# Side-chain recognition in a minibinder for the MUG56 PH domain

The target is the PH domain of the forespore membrane adapter protein MUG56 from Schizosaccharomyces pombe.

Target sequence: PTPVEGYLIRLTSSTGRKTRYGRMFHKELYFAIFNNFLFAIQPDSVLPLSMLSKSLNLDDKLPFLSNNENDKYVYEFDPFKIANCRASGLNETIDSSVRESFLLLLQAERKRELDMLTIADSFLDLSRVESVCPVEDVEERNIFEITMTNGMKLVFQSYCERTRNLWINKITEVAS

Starting binder sequence: MSLSDFIDAFFEAAEQGTEEGKKIKKLWRTLIILSGFAPDDSEPLRIVEAFVKGEISVEEAQARLDAILEELRQ

Modelled complex:
């Protein structure tokens, strides 16, 4: 599965600059891909997509949506829009209480996405990406770099290597 | 030069703290959101193009886009 949103650490400014003293930034932000753009949102301003059903007290009503992840931070690695995952499972044979809860979650996902994007700090046009590559560094792990067609280079760090590779794959897919 | 290239210069200015760059960044963000949530509506793009041509202010363009966005929230 390819992530569409989650937490990353941005190691450059939003325009690819380092700090005045030549050090990398270490700013954690929540990122979401929407309409070929990569949006950056303040982490305190967003409820991660994977936590939405819990926040609505729907986990017990929709047990087939619980992910078998290793820990809570996995949702930052593989967040999927629940509506897309549930489309194949929502049919007329599903219990009406489950269907109602599912539709409530669909509605909540749409509203959450709209609200989140309207408060985003910045966004990047992925149609202008020239390349997305992993970066091997002596002191930093799980780094990737986006090079824009205008030469701007943005550097990101994920929580684990699997997540880095998923972001690279998704951004490459959207940029093609 | 595309509209997107023109707006990219103002994004960089917003990172450096200019108020005009911040306003244009917000305007472009609203356009992107509307293009995804109402892809068949050409009015948002026409509004932003009017701003780029100097026919309306960034504030007027933002207000018009915000009105469209609010209709979608209902």
């Amino acid at each position: 599965p390819t992530p569409v949103e989650g937490y990353l650490i941005r190691l450059t400014s939003s325009t690819g600059r380092k700090t005045r003293y030549g050090r990398m930034f270490h700013k954690e932000l929540y990122f979401a891909i929407f309409n070929n753009f990569l949006f950056a949102i303040q982490p305190d301003s967003v409820l991660p997509l994977s936590m939405l059903s819990k926040s609505l007290n729907l986990d017990d009503k929709l047990p087939f949506l619980s992910n078998n992840e290793n820990d809570k931070y996995v949702y930052e690695f593989d967040p999927f829009k629940i509506a897309n995952c549930r489309a194949s499972g929502l049919n007329e044979t599903i219990d009406s209480s489950v269907r109602e809860s599912f539709l409530l979650l669909l509605q909540a996902e749409r509203k959450r996405e709209l609200d989140m994007l309207t408060i985003a700090d910045s966004f990047l046009d992925l149609s202008r990406v020239e390349s997305v590559c992993p970066v091997e560094d002596v002191e930093e792990r799980n780094i990737f770099e986006i090079t824009m067609t205008n030469g701007m280079k943005l550097v990101f760090q994920s929580y684990c290597e699997r997540t880095r590779n998923l972001w690279i794959n998704k951004i490459t897919e959207v940029a093609s | 030069m595309s509209l997107s290239d023109f707006i990219d210069a103002f994004f960089e200015a917003a990172e450096q703290g200019t108020e005009e760059g911040k306003k244009i960044k917000k305007l472009w963000r609203t356009l992107i959101i509307l293009s995804g949530f109402a892809p068949d509506d050409s009015e948002p793009l026409r509004i932003v193009e009017a701003f780029v041509k100097g026919e309306i202010s960034v504030e007027e363009a933002q207000a018009r886009l915000d009105a469209i966005l609010e209709e979608l929230r209902q």

Every structure here is predicted, and every binding outcome is inferred from those predictions rather than measured.

## 1. S2M

Predicted affinity with S2M is essentially unaltered from that of the starting design, which remains the reference, the best design so far. Binder Ser2 lies in a loop at the amino terminus and makes no lasting contact with the target. Neither does methionine, so its added hydrophobic surface apparently goes unused.

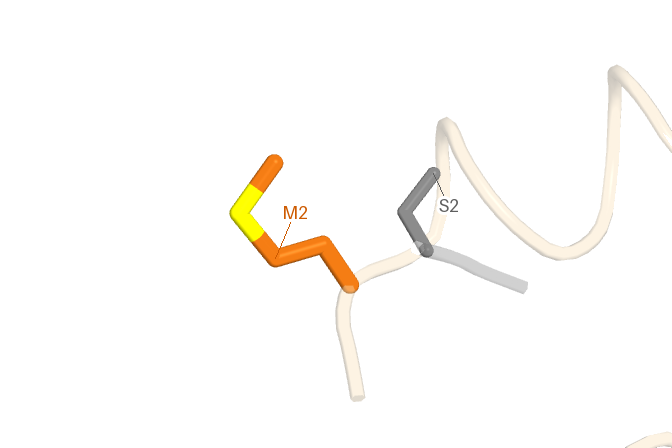
S2M, with the old binder laid onto the new pose, the old side chain gray and the new one orange; target residues, blue elsewhere, are too distant to be drawn. Throughout, dashed lines are the polar contacts of just the one model drawn; the text counts only contacts that most of the models share.

## 2. R29Y

For the R29Y variant, predicted affinity falls relative to the reference. Arg29, in binder helix 2, packs against target Phe39 and Phe123 and hydrogen-bonds to the backbone of target Thr118 and Ala120. With tyrosine, the binder cannot be placed with confidence. The large, rigid phenol may be unable to combine packing with backbone hydrogen bonding in this space. Arg29 stays.

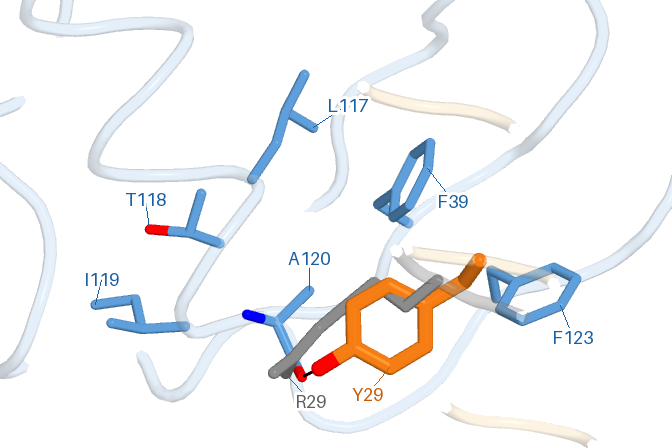
R29Y, with target Phe39, Phe123 and Leu117 through Ala120.

## 3. G36S

As far as predicted binding goes, G36S is strongly detrimental. Gly36, in binder helix 2, only grazes target Phe34 and Asn35, and the serine variant has no reliable pose. Glycine may matter for the room it leaves: where a helix passes close to its partner, even a small side chain can obstruct the approach. The edit is dropped.

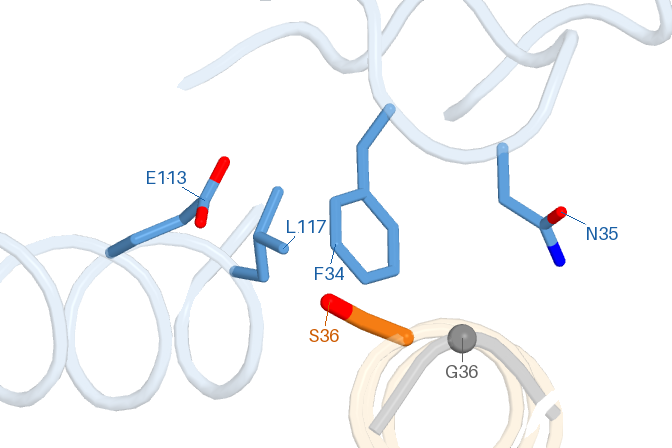
G36S laid onto the earlier design's pose, with target Phe34, Asn35, Glu113 and Leu117.

## 4. L69Y

The computed consequence of L69Y for complex formation is a large loss. Leu69, in binder helix 4, rests against target Leu114, pairing two aliphatic side chains. The tyrosine variant yields no dependable model of the complex, perhaps because a longer side chain with a polar tip fits this hydrophobic contact poorly. Leu69 is retained.

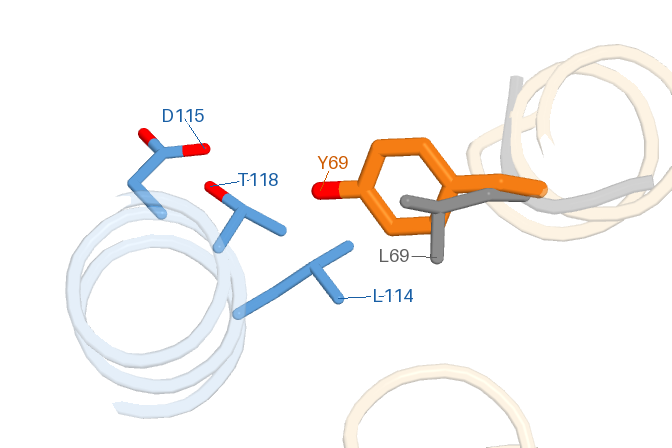
L69Y laid onto the earlier design's pose, with target Leu114, Asp115 and Thr118.

## 5. F37R

Predicted affinity with F37R is compromised. Binder Phe37, in helix 2, lies against target Phe34, Arg110, Glu113 and Leu114; even charged residues offer a ring some hydrocarbon to pack against. Arginine leaves the pose uncertain. It plausibly sacrifices aromatic packing while bringing a positive charge near target Arg110. The reference is unchanged.

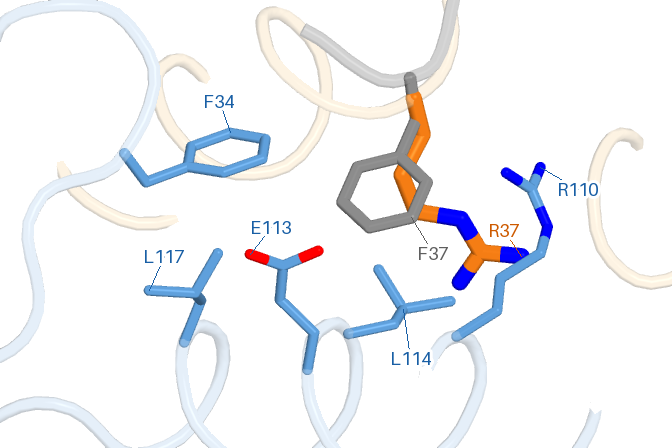
Binder F37R laid onto the earlier design's pose, with target Phe34, Arg110, Glu113, Leu114 and Leu117.

## 6. I33V/G36S/E71K

For the I33V/G36S/E71K variant, predicted affinity falls steeply. In the reference, binder Ile33 in helix 2 contacts target Leu117, Gly36 skims target Phe34 and Asn35, and Glu71 in helix 4 has no steady partner on the target. The variant has no trustworthy placement. G36S alone causes a large predicted loss and could suffice here, so the other two edits cannot be judged. None is kept.

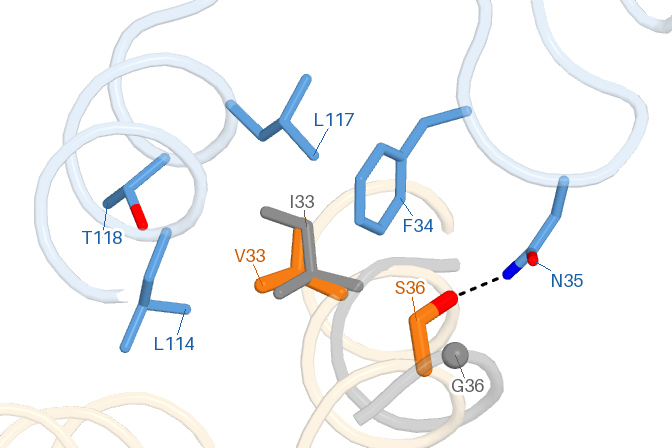
I33V and G36S, with target Phe34, Asn35, Leu114, Leu117 and Thr118.

## 7. I33M

For modelled binding, I33M is detrimental. Methionine preserves the hydrophobic character of the binder residue facing target Leu117, yet the complex is no longer confidently predicted. Shape may therefore matter too, with compact, branched isoleucine fitting better than a longer, more flexible chain. Ile33 stays.

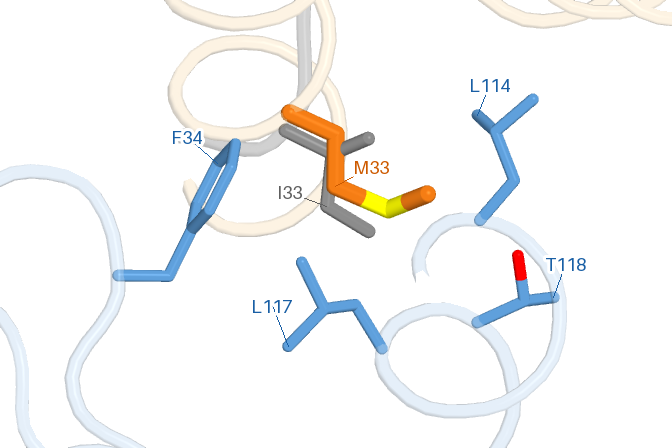
I33M, with target Phe34, Leu114, Leu117 and Thr118.

## 8. R73Y

R73Y brings a predicted loss in complex formation. Arg73, in binder helix 4, packs against target Leu114 and forms a salt bridge with target Asp115, although it also lies near the like charge of target Lys111. The tyrosine variant has no well-defined pose. A neutral ring may be a poor substitute for a flexible chain with a positive tip, and the edit is set aside.

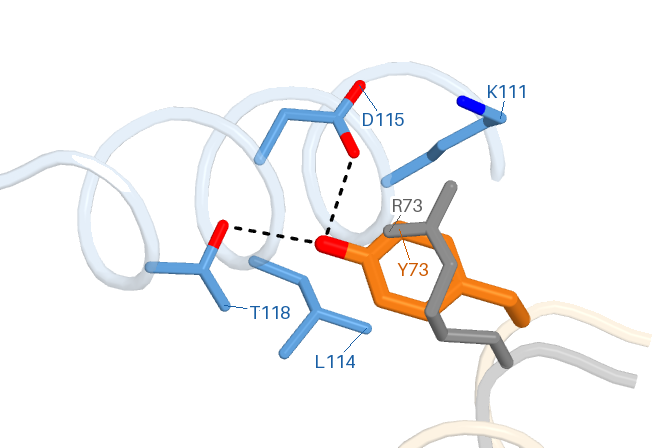
R73Y, with target Lys111, Leu114, Asp115 and Thr118.

## 9. R73K

Predicted affinity with R73K is about the same. Lysine keeps the packing against target Leu114, but shows neither the salt bridge to target Asp115 nor the close approach to target Lys111. The lost attraction and relieved repulsion may offset each other, or the packing may simply matter more. The reference keeps Arg73.

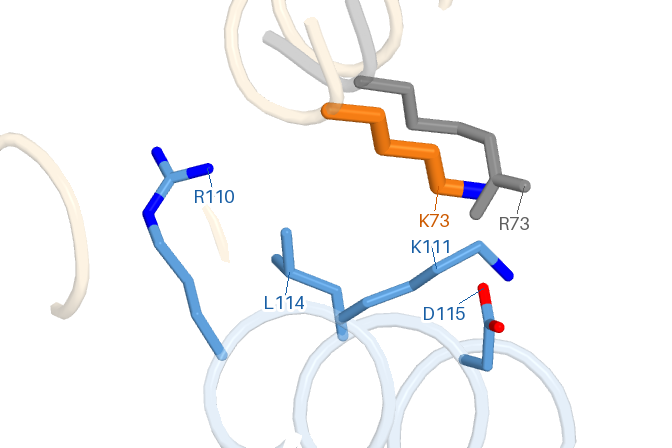
R73K, with target Arg110, Lys111, Leu114 and Asp115.

## 10. D5Y

For the D5Y variant, computed affinity stays level. Asp5, in binder helix 1, has no persistent contact with the target, and tyrosine gains none. Exchanging a charge for an aromatic ring seems to matter little when neither has a partner. The edit is not carried forward.

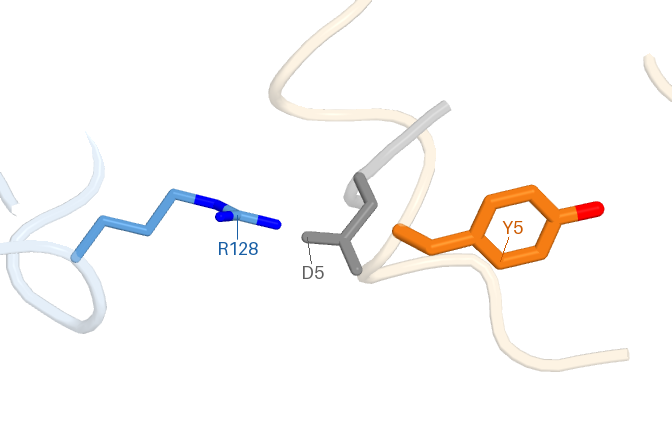
D5Y, with the old binder laid onto the new pose and target Arg128 drawn.

## 11. I33K

In terms of predicted binding, I33K is severely detrimental. It puts a charged side chain where binder Ile33 meets target Leu117, and no reliable complex emerges. The loss exceeds that with methionine, as might be expected if the cost of burying a charge adds to a mismatch in shape. Ile33 is again retained.

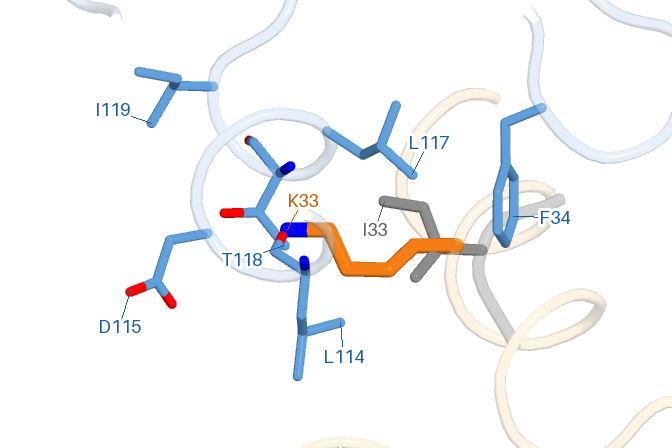
I33K laid onto the earlier design's pose, with target Phe34, Leu114, Asp115 and Leu117 through Ile119.

## 12. I7R

The computed consequence of I7R for complex formation is a large gain. Ile7, in binder helix 1, makes no sustained contact with the target. Arginine forms a salt bridge with target Asp125, hydrogen-bonds to target Ser127 and packs against target Arg128. Its reach and charged tip appear to suit this polar patch well enough to outweigh the like charge of Arg128. The I7R variant becomes the reference.

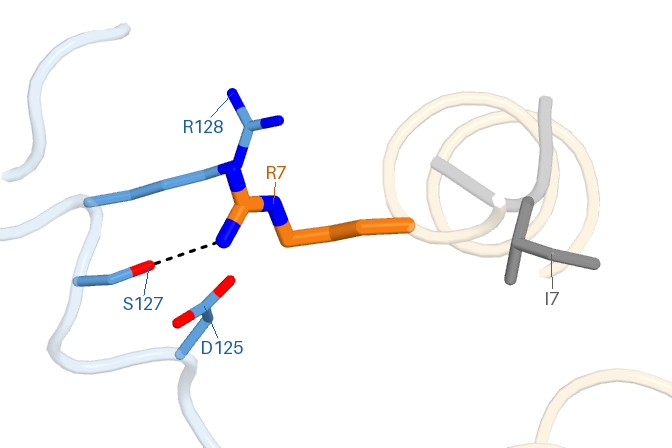
I7R, with the old binder laid onto the new pose, beside target Asp125, Ser127 and Arg128.

## 13. R29A/I33V/G36S

Predicted affinity with R29A/I33V/G36S is heavily compromised. In the new reference, binder Arg29 bonds to the backbone of target Thr118 and Ala120 and lies against target Phe123. Binder Ile33 meets target Leu117 and Thr118, while Gly36 brushes target Phe34 and Asn35. The variant's placement is uncertain. Alanine cannot make side-chain hydrogen bonds and valine offers less surface, but G36S could again explain the loss by itself. All three edits are dropped.

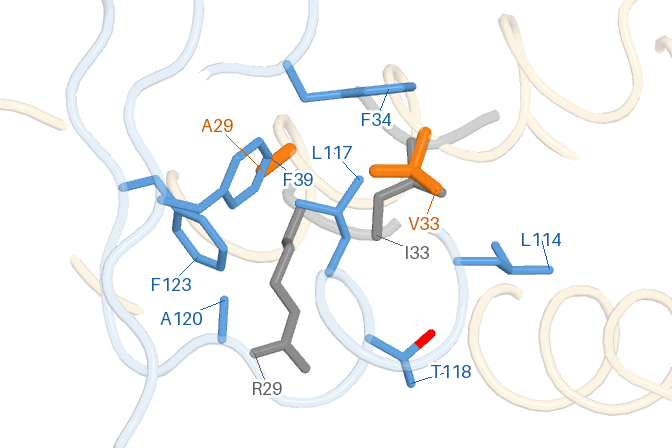
R29A and I33V, with target Phe34, Phe39, Leu114, Leu117, Thr118, Ala120 and Phe123.

## 14. I32M/F37Y/R73N

For the I32M/F37Y/R73N variant, predicted affinity falls far below the reference. Binder Ile32, in helix 2, packs against target Asn35, Phe37, Phe39 and Phe123, with a backbone hydrogen bond to Asn35. The binder's own Phe37 meets target Phe34, Glu113 and Leu114, and its Arg73 engages target Leu114 and Asp115. The variant cannot be reliably positioned. Altered branching, an added hydroxyl and a shorter, uncharged side chain could each contribute, but their effects cannot be separated. The reference stands.

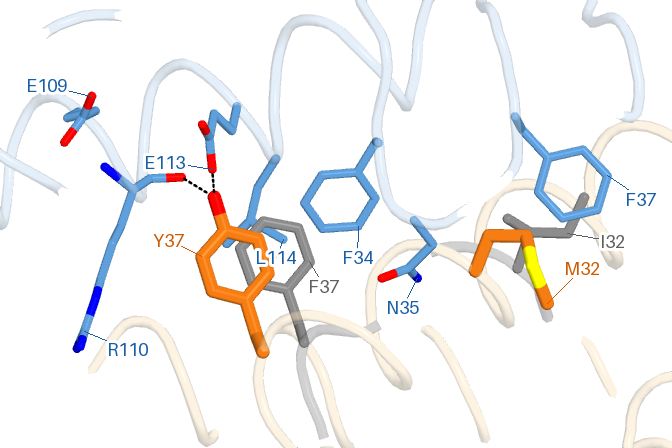
Binder F37Y and I32M, with target Phe34, Asn35, Phe37, Glu109, Arg110, Glu113 and Leu114.

## 15. R73P

As far as modelled binding goes, R73P is detrimental. Binder Arg73 packs against target Leu114 and pairs with target Asp115, whereas proline holds no steady contact. Since lysine gives up the salt bridge without evident cost, the lost packing is the likelier cause, though proline may also disturb the end of helix 4. Arg73 stays.

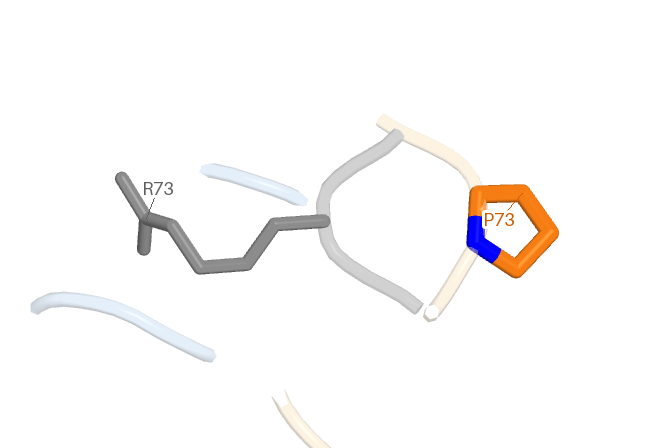
R73P, with the old binder laid onto the new pose and no target residue near enough to be drawn.

## 16. R29H

R29H brings a predicted gain in complex formation. Binder Arg29 hydrogen-bonds to the backbone of target Thr118 and Ala120. Histidine bonds instead to the backbone of target Leu117, packs against Ala120 and keeps the contact with target Phe123. Its small polar ring apparently combines both roles where the larger tyrosine may not fit. The reference now carries I7R/R29H.

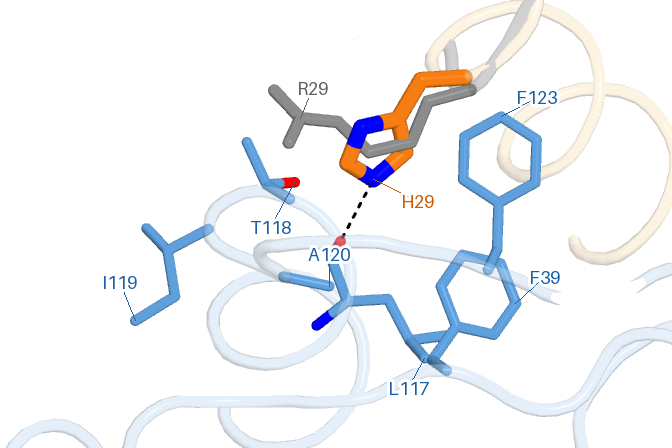
R29H, with target Phe39, Phe123 and Leu117 through Ala120.

## 17. S4Y/F11Q/H29R

Predicted affinity with S4Y/F11Q/H29R is improved. In binder helix 1, Ser4 has no lasting target contact, whereas Tyr4 lightly touches target Asn35, Asn36, Phe37, Asp125 and Ser127. Binder Phe11 grazes target Asn150, and Gln11 grazes target Arg128 instead. The restored Arg29 packs against target Phe39 and Phe123 and bonds to the backbone of target Thr118 and Ala120.

Because H29R reverses a favorable edit, the gain may come from the helix 1 pair or from the combination. No single edit can be credited, and such faint new contacts do not clearly explain the result. All three are carried forward.

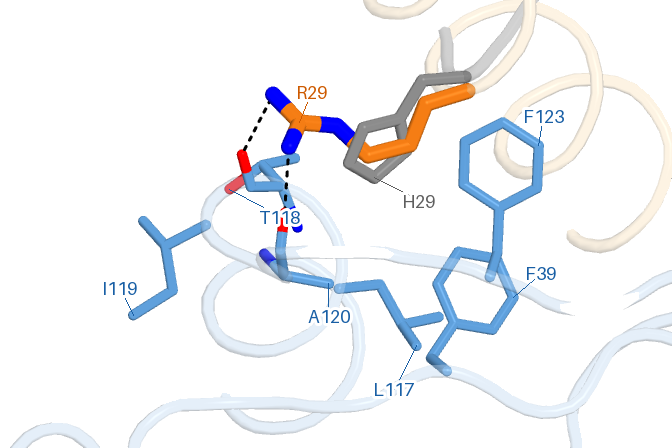
H29R, with target Phe39, Phe123 and Leu117 through Ala120.

## The final design and what the target favors

The best design of the series differs from the start by S4Y/I7R/F11Q. It is predicted to bind far better, and its interface is modelled with confidence.

Final binder sequence: MSLYDFRDAFQEAAEQGTEEGKKIKKLWRTLIILSGFAPDDSEPLRIVEAFVKGEISVEEAQARLDAILEELRQ

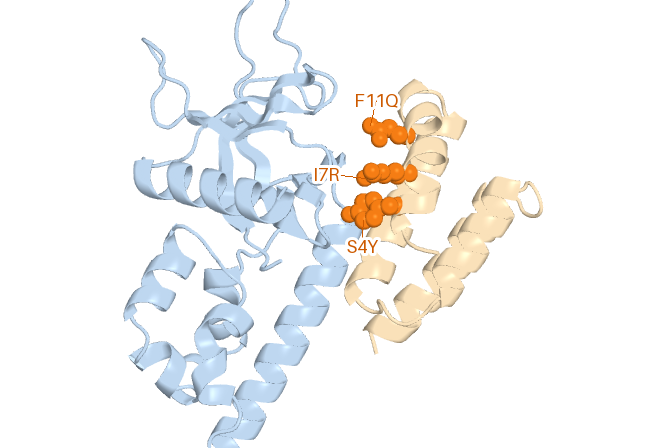
The whole final complex, with the target pale blue, the binder pale orange and the side chains that differ from the start as orange spheres.

The predictions favor a closely fitted, largely hydrophobic face on binder helix 2. Trp28 and Ile32 cover target Phe37 and Phe123, with Ile32 also reaching target Phe39 and binder Lys25 leaning on Phe123, although none of these three binder residues is varied alone. Position 33 favors isoleucine against target Leu117 and Thr118, position 37 phenylalanine against target Phe34 and Leu114, and position 36 glycine. Position 29 suits a side chain that both packs and hydrogen-bonds to the target backbone: arginine and histidine each serve, with histidine ahead in the direct comparison.

On helix 4, the predictions favor covering target Leu114 with Leu69 and with arginine or lysine at position 73. On helix 1, they favor Arg7, the largest gain from a single edit, facing target Asp125 and Ser127; in the final model, binder Asp8 also forms a salt bridge with target Arg128.

The substitutions to avoid, by these predictions, are serine at binder position 36, lysine or methionine at 33, arginine at 37, tyrosine at 29, 69 or 73, and proline at 73. The edits at positions 2 and 5, where neither old nor new side chain engages the target, leave expected binding much as it is.